# A nanobody at a helix and loop of RidA

The site on this target, the enamine deaminase RidA from Chloroflexota, posed a problem of mixed chemistry. A helix presented a lysine and a glutamate among nonpolar side chains, and a neighbouring loop set a valine beside an asparagine. A binder had to cover the greasy surfaces while leaving the polar groups either partnered or in water.

Target sequence: MELEHINPVNICPAPGYSHVVKAGNTVYIAGQVGRKPDGSLAGLDVESQTDQIFKNLIAALESVGGGLENLVKTMVYVTDATHLAGFKKVRDKYLTGNLPAQTGVIVKLGTPEFKIEIEAIAFIP

Starting nanobody: QVQLVESGGGLVQPGRSLRLSCAASGYDISKRYAAWYRQAPGKQRELVASIWFDGDTDYADSVKGRFTISRDNGKNTVYLQMNSLKPEDTAVYYCNVGSGRYWGQGTQVTVSS

Folding the sequences together gives this model.
């Protein structure tokens, strides 16, 4: 099985890892945070960060020929339960139709300004 | 097979305008990322302008106010309108779609008196 390691041109550079690893038809997408391609934070609020995360997920999927419809699993990490409503509001704009499986947990993230991180798995037949 | 064909480059005097076109085939550009990059001799390739699936655009500081990226979904084509051209805009311009997945062959833009 051939592995493809891809860093999309429009996601902030990955220090020490790949944003995307495609293993056959299965695509592993590293946890995305609310950083724009230049590394700056899209906003301090969870809705702005979630919107940017979905842009990053779309870029990751495009880089391997897929789209949001190929998501099969998301892992959602928020830093406080109060962020869940804003996350859901933005998620529902992007994810329609057959929805991926989802895990959501409350955790600390590596940088205090990050309120949310989403990692994902996709399948491209 | 995906093909991107850039056109519209050429030799022009400073202060003039050019419009670059990137016609895509085998790939639908509707509601997807597209961008123009450029590479001058001896320099690294740099982002010039991008347009996201939702219509959001970004520009390099050196071209803000002078260049405009757009797309025409009916013609499956991405455009770069380049106004007030300067010698430092001289480069090979490349079309990118698919967030780095597909690249055109490039079109030369030369701005010289």
């Amino acid at each position: 099985m051939e592995l493809e390691h891809i860093n999309p041109v429009n996601i902030c550079p990955a220090p020490g890892y790949s944003h995307v690893v495609k293993a056959g038809n299965t695509v592993y997408i590293a946890g995305q945070v609310g950083r724009k391609p230049d590394g700056s934070l899209a906003g301090l609020d969870v809705e702005s960060q979630t919107d940017q995360i979905f842009k990053n997920l779309i870029a990751a999927l495009e880089s391997v020929g897929g789209g949001l419809e190929n998501l099969v699993k998301t892992m959602v990490y928020v830093t406080d339960a109060t962020h869940l409503a804003g996350f859901k509001k933005v998620r529902d704009k992007y994810l329609t139709g057959n929805l991926p499986a989802q895990t959501g947990v409350i955790v600390k993230l590596g940088t205090p300004e990050f309120k949310i991180e989403i990692e994902a798995i996709a399948f491209i037949p | 097979q995906v093909q991107l064909v850039e056109s519209g480059g050429g030799l022009v005097q400073p202060g003039r305008s050019l419009r670059l076109s990137c016609a895509a085939s085998g790939y639908d550009i509707s509601k997807r990322y597209a961008a123009w990059y450029r590479q001058a001799p001896g320099k690294q390739r740099e982002l010039v302008a991008s347009i996201w699936f939702d219509g959001d655009t970004d520009y390099a500081d050196s071209v803000k106010g002078r260049f405009t990226i757009s797309r025409d979904n009916g013609k499956n084509t991405v455009y770069l309108q380049m106004n007030s051209l300067k010698p430092e805009d001289t480069a090979v311009y490349y079309c990118n779609v698919g967030s780095g997945r597909y690249w055109g062959q490039g079109t030369q833009v030369t701005v010289s008196s």

All structures and outcomes here were computed, and none was measured in an experiment. Numbering is sequential along each chain and follows no antibody scheme. Each step made one substitution in the parent sequence, meaning the best design up to that point.

## CDR3, between the helix and the loop

With tyrosine in place of Ser99, the parent sequence remained by far the better predicted binder. The serine had hydrogen-bonded to the target's Asn10 and Glu62 and rested against its Ala59, bridging loop and helix. The variant could not be placed reliably on the target, perhaps because a ring was too large for that spot.

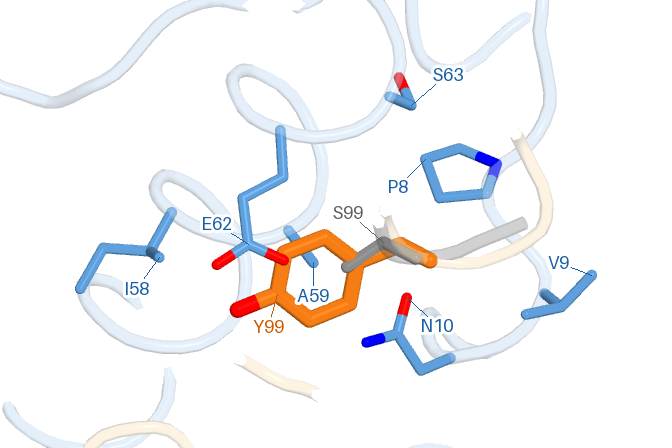
Tyrosine in place of Ser99, laid onto the earlier design's pose near target Asn10, Ala59 and Glu62, with the old side chain gray, the new one orange and target residues blue. The close-ups each come from a single predicted structure, whose polar contacts are dashed; the text goes by what most predictions agree on, which may be fewer bonds.

Benchmarked against the parent sequence, methionine in place of Ser99 ranked far lower for predicted binding. Again no trustworthy complex emerged. Methionine is flexible, but it is much longer than serine and lacks a hydroxyl, so both size and lost hydrogen bonding may have mattered.

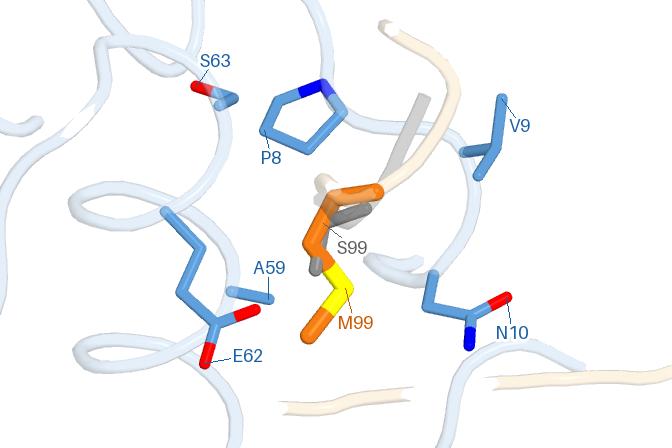
Methionine in place of Ser99, near target Asn10, Ala59 and Glu62.

Serine in place of Gly100 gave a worse predicted binder. Glycine had only grazed the target's Val9, whereas serine hydrogen-bonded to that residue's backbone. The contacts did not explain the decline.

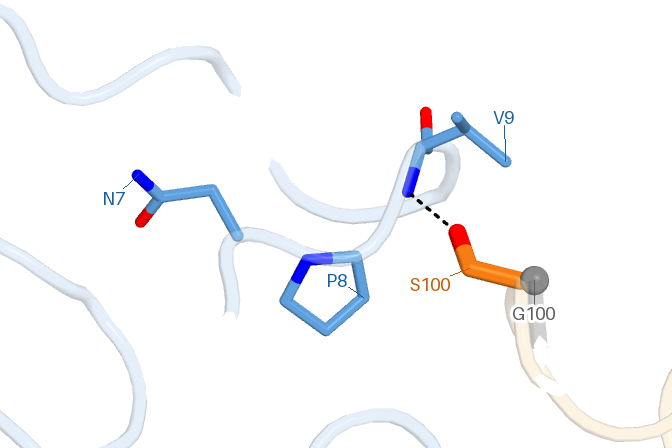
Serine in place of Gly100, beside target Asn7, Pro8 and Val9.

What histidine in place of Gly98 did was sharply reduce predicted binding. The glycine had lain in faint contact with the target's Glu62 and Ser63, and the variant found no convincing binding position. Having few contacts evidently did not mean having room for a ring.

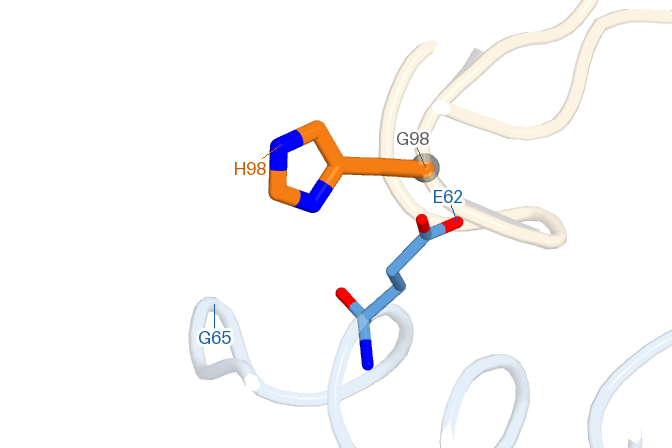
Histidine in place of Gly98, near target Glu62 and Gly65.

With alanine in place of Gly98, the parent sequence was still expected to bind better. Alanine brushed the same target residues, but the backbone of binder Tyr33 lost its hydrogen bond to target Glu62, and binder Asp54 came near the like-charged target Asp51. In this parent, even a methyl group seemed to shift the fit.

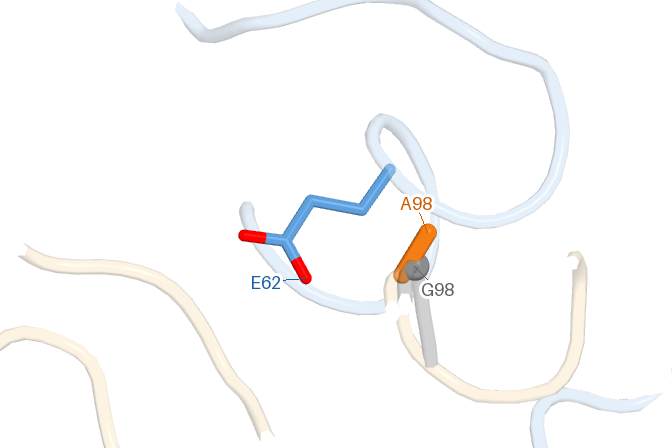
Alanine in place of Gly98, beside target Glu62.

## CDR1 and CDR2, along the helix

Compared with the parent sequence, phenylalanine in place of Tyr33 ranked far lower for predicted binding. The ring still lay against target Asn10, but the backbone hydrogen bond to target Glu62 disappeared, while binder Tyr37 and Trp103 made new contacts with target Val9. Since the missing hydroxyl had not made that bond, the loss suggested a shift in how the nanobody sat.

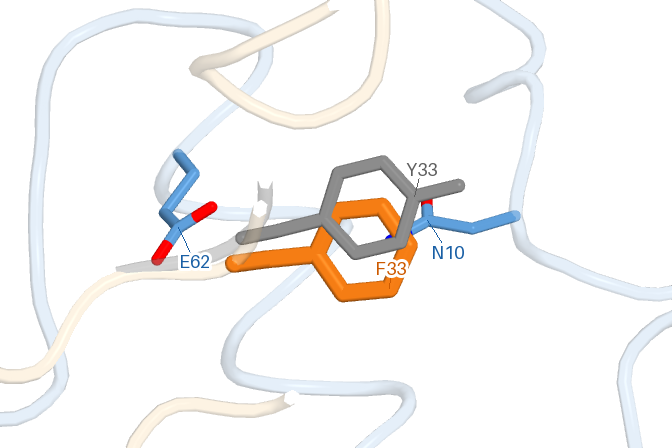
Phenylalanine in place of Tyr33, with target Asn10 and Glu62.

Glutamate in place of Asp56 brought no real change in predicted binding. Both acids formed a salt bridge with target Lys55, whose flexible side chain could presumably accommodate either length. Aspartate was retained.

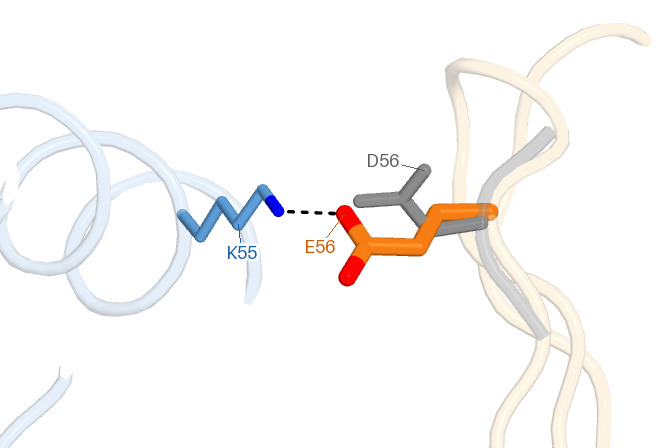
Glutamate in place of Asp56, beside target Lys55.

Putting lysine in place of Phe53 cut predicted binding severely. The phenyl ring had nestled against the target's Lys55, Ile58 and Tyr94, and without it the modelled complex became uncertain. Lysine probably gave up that nonpolar contact while bringing a positive charge toward another.

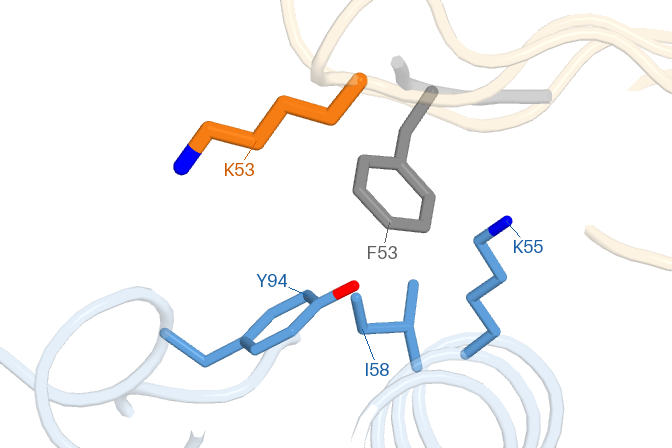
Lysine in place of Phe53, among target Lys55, Ile58 and Tyr94.

With lysine in place of Arg32, the parent sequence was outperformed as a predicted binder, and the substitution was carried forward. Arginine had scarcely reached target Glu62, whereas lysine settled against it. The charge was unchanged and no salt bridge appeared, so the slimmer side chain may simply have fitted better.

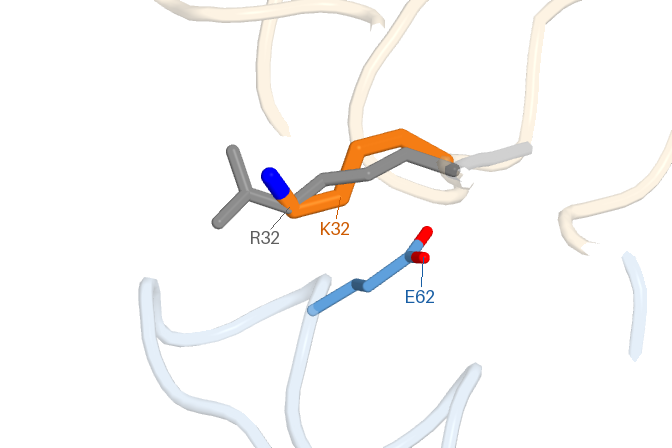
Lysine in place of Arg32, beside target Glu62.

Against this new parent sequence, isoleucine in place of Tyr33 ranked lower for predicted binding. It kept the backbone hydrogen bond and extended its contacts from target Asn10 to target Ile58, Ala59 and Glu62. However, binder Ser99 traded its hydrogen bonds with target Asn10 and Glu62 for bonds to the target backbone, and binder Arg101 lost its bond to target Ser63. Wider local contact apparently came at the expense of the polar network nearby.

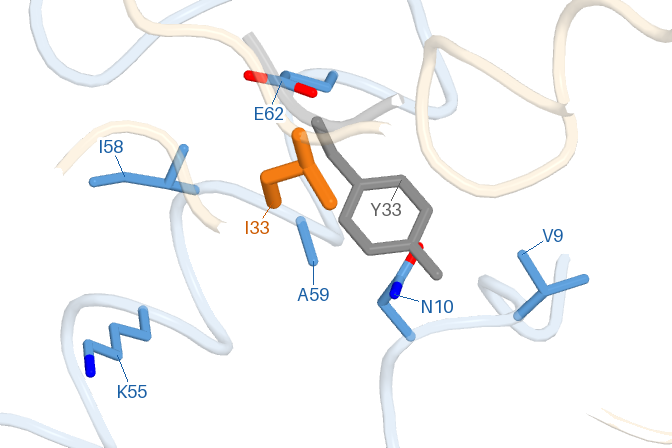
Isoleucine in place of Tyr33, near target Asn10, Ile58, Ala59 and Glu62.

## Along the helix from Gly65 to Lys55 of the target

Valine in place of Arg101 made a far worse predicted binder. Arginine had stretched along the target's Ser63, Val64 and Gly65 and hydrogen-bonded to the backbone of that serine. Valine touched only the serine. Helix ends like this one expose backbone carbonyls, which probably suited a long, positively charged donor.

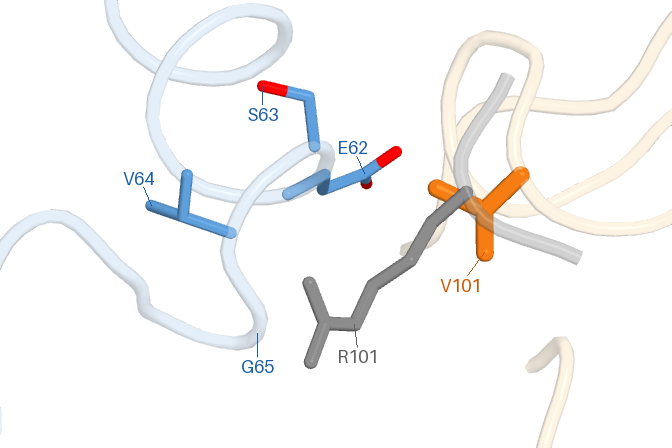
Valine in place of Arg101, near target Ser63, Val64 and Gly65.

What asparagine in place of Asp54 did was boost predicted binding, and it joined the parent sequence. The salt bridge to target Lys55 gave way to a glancing contact, so the contacts alone did not explain the gain. Possibly, with binder Asp56 already pairing with that lysine, a second acid offered little and sat unfavorably near target Asp51.

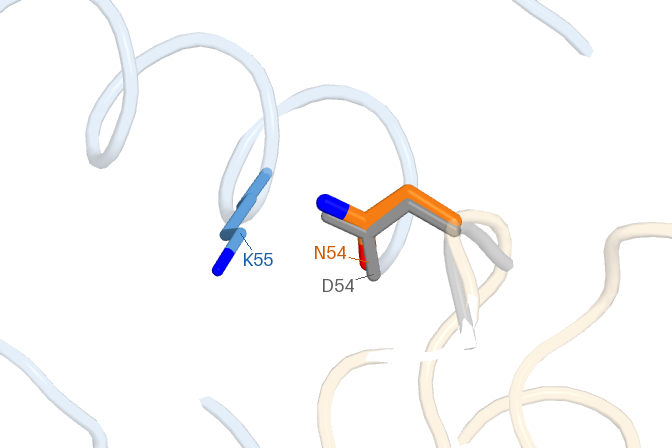
Asparagine in place of Asp54, beside target Lys55.

## Around the target's Glu62 and Val9

With serine in place of Tyr33, the parent sequence stayed the better predicted binder. Serine kept the backbone hydrogen bond to target Glu62 and added one from its side chain, but gave up contact with target Asn10. Binder Lys32 also lost its contact with the glutamate, and binder Asp56 approached the like-charged target Asp51. The added bond seemingly could not offset these changes.

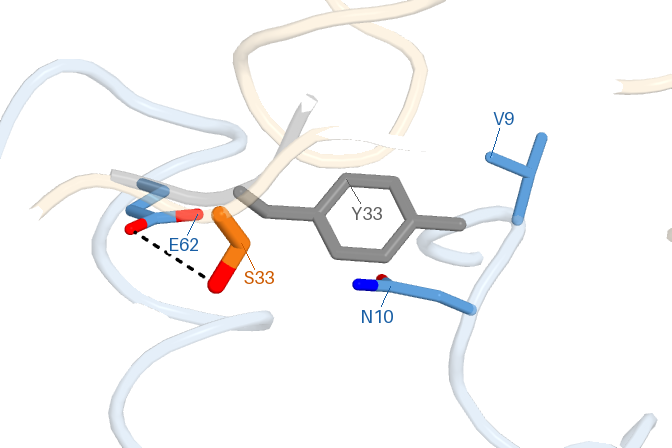
Serine in place of Tyr33, with target Val9, Asn10 and Glu62.

Benchmarked against the parent sequence, isoleucine in place of Gly98 ranked far lower for predicted binding. Like glycine, it hardly met target Glu62, but binder Lys32 lost its contact there, binder Tyr33 lost its backbone hydrogen bond, and binder Trp52 left target Asn10. The branched side chain probably displaced its neighbours, and a new salt bridge from binder Asp58 to target Lys36 did not compensate.

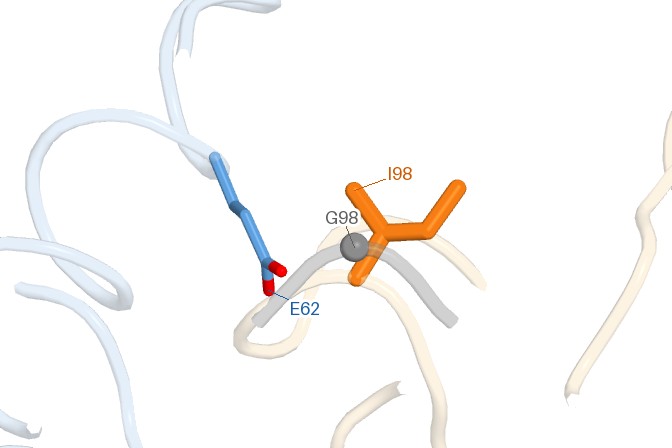
Isoleucine in place of Gly98, beside target Glu62.

Serine in place of Gly100, now in a parent carrying Lys32 and Asn54, produced essentially no change in predicted binding. It again turned a faint contact into a hydrogen bond to the backbone of target Val9, and binder Trp103 also came against that valine. The earlier penalty was gone, but with no clear gain, glycine stayed.

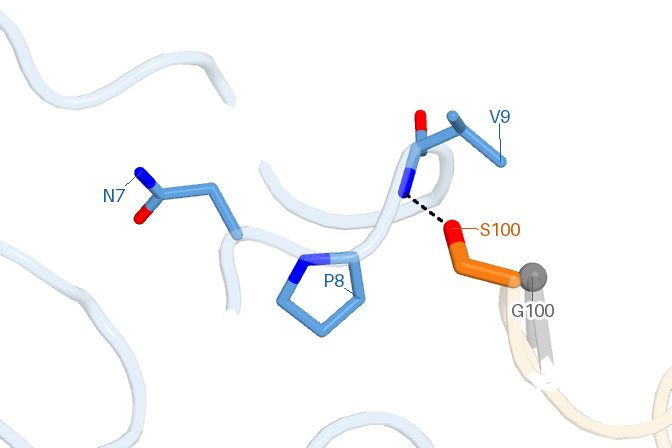
Serine in place of Gly100, near target Asn7, Pro8 and Val9.

The effect of valine in place of Asn96 was to raise predicted binding, and it was kept. Asparagine had skimmed target Val9, while the new valine made no consistent contact with the target. Binder Ser99, however, gained a hydrogen bond between its own backbone and that of target Val9. The benefit was probably indirect, with valine, which favors extended backbones, helping to position CDR3.

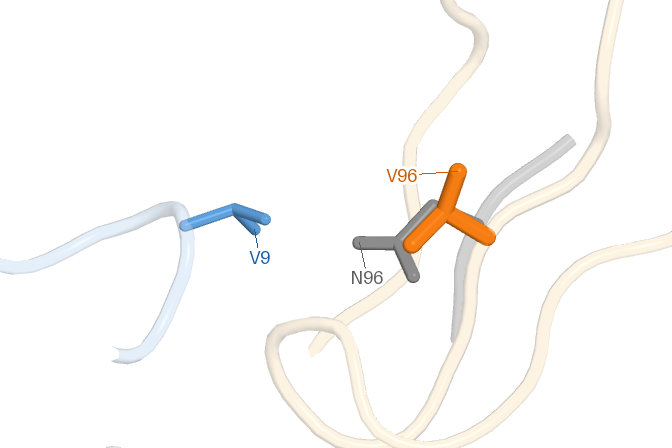
Valine in place of Asn96, near target Val9.

With alanine in place of Gly98, the parent sequence, now including Val96, was roughly matched as a predicted binder, so glycine remained. Alanine made fuller contact with target Glu62, and the backbone of binder Ser99 gained a hydrogen bond to the same residue. This substitution had been harmful earlier, which suggested that its cost depended on the surrounding sequence.

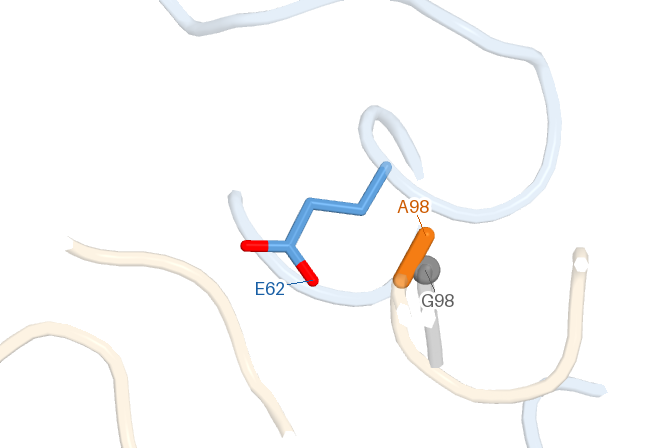
Alanine in place of Gly98, next to target Glu62.

Set against the parent sequence, lysine in place of Tyr33 ranked far lower for predicted binding. Tyrosine had by now covered both Val9 and Asn10 of the target while keeping its backbone bond to target Glu62. The variant yielded no dependable structure of the complex, and a flexible, charged chain was probably a poor substitute for the ring.

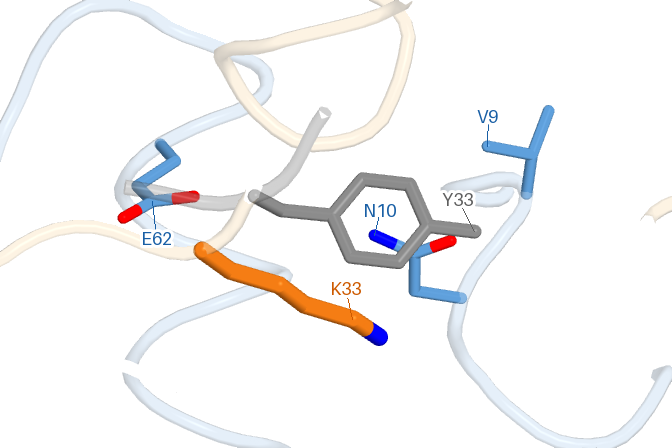
Lysine in place of Tyr33, near target Val9, Asn10 and Glu62.

## The whole interface

The best design carried lysine in place of Arg32, asparagine in place of Asp54 and valine in place of Asn96. It ranked far above the starting nanobody for predicted binding, and its interface was modelled with confidence.

Final sequence: QVQLVESGGGLVQPGRSLRLSCAASGYDISKKYAAWYRQAPGKQRELVASIWFNGDTDYADSVKGRFTISRDNGKNTVYLQMNSLKPEDTAVYYCVVGSGRYWGQGTQVTVSS

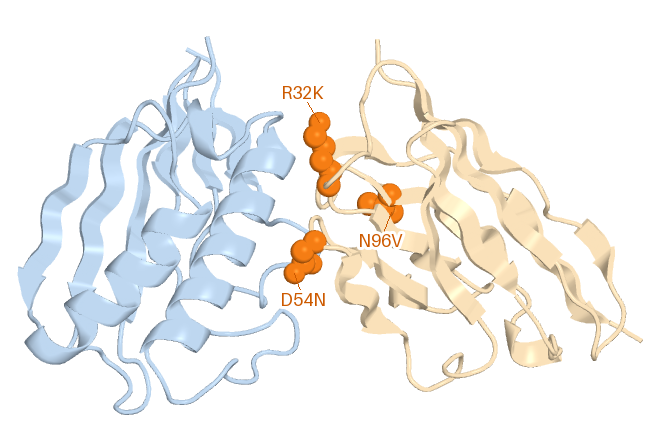
The final complex, with the target pale blue, the binder pale orange and the substituted Lys32, Asn54 and Val96 side chains as orange spheres.

The predictions favored an interface carried by the binder's Tyr33, Phe53, Ser99 and Arg101. Position 99 suited a small hydroxyl side chain bridging target Asn10 and Glu62, position 53 a nonpolar ring against target Ile58 and Tyr94, and position 101 a long donor at the helix end. Tyrosine beat every replacement tried at 33, and those that preserved the backbone bond to target Glu62 suffered less. Either acid served at 56 opposite target Lys55. Binder Tyr37 and Trp52 also made contacts but were never varied.

The predicted gains came from modest changes beside these anchors: lysine at 32, a neutral amide at 54 and valine at 96. The predictions disfavored bulk at 98 and 99, lysine at 33 and 53, and a short nonpolar side chain at 101. Glycine remained the safest choice at 98 and 100, where small replacements at best broke even, although they could add contacts.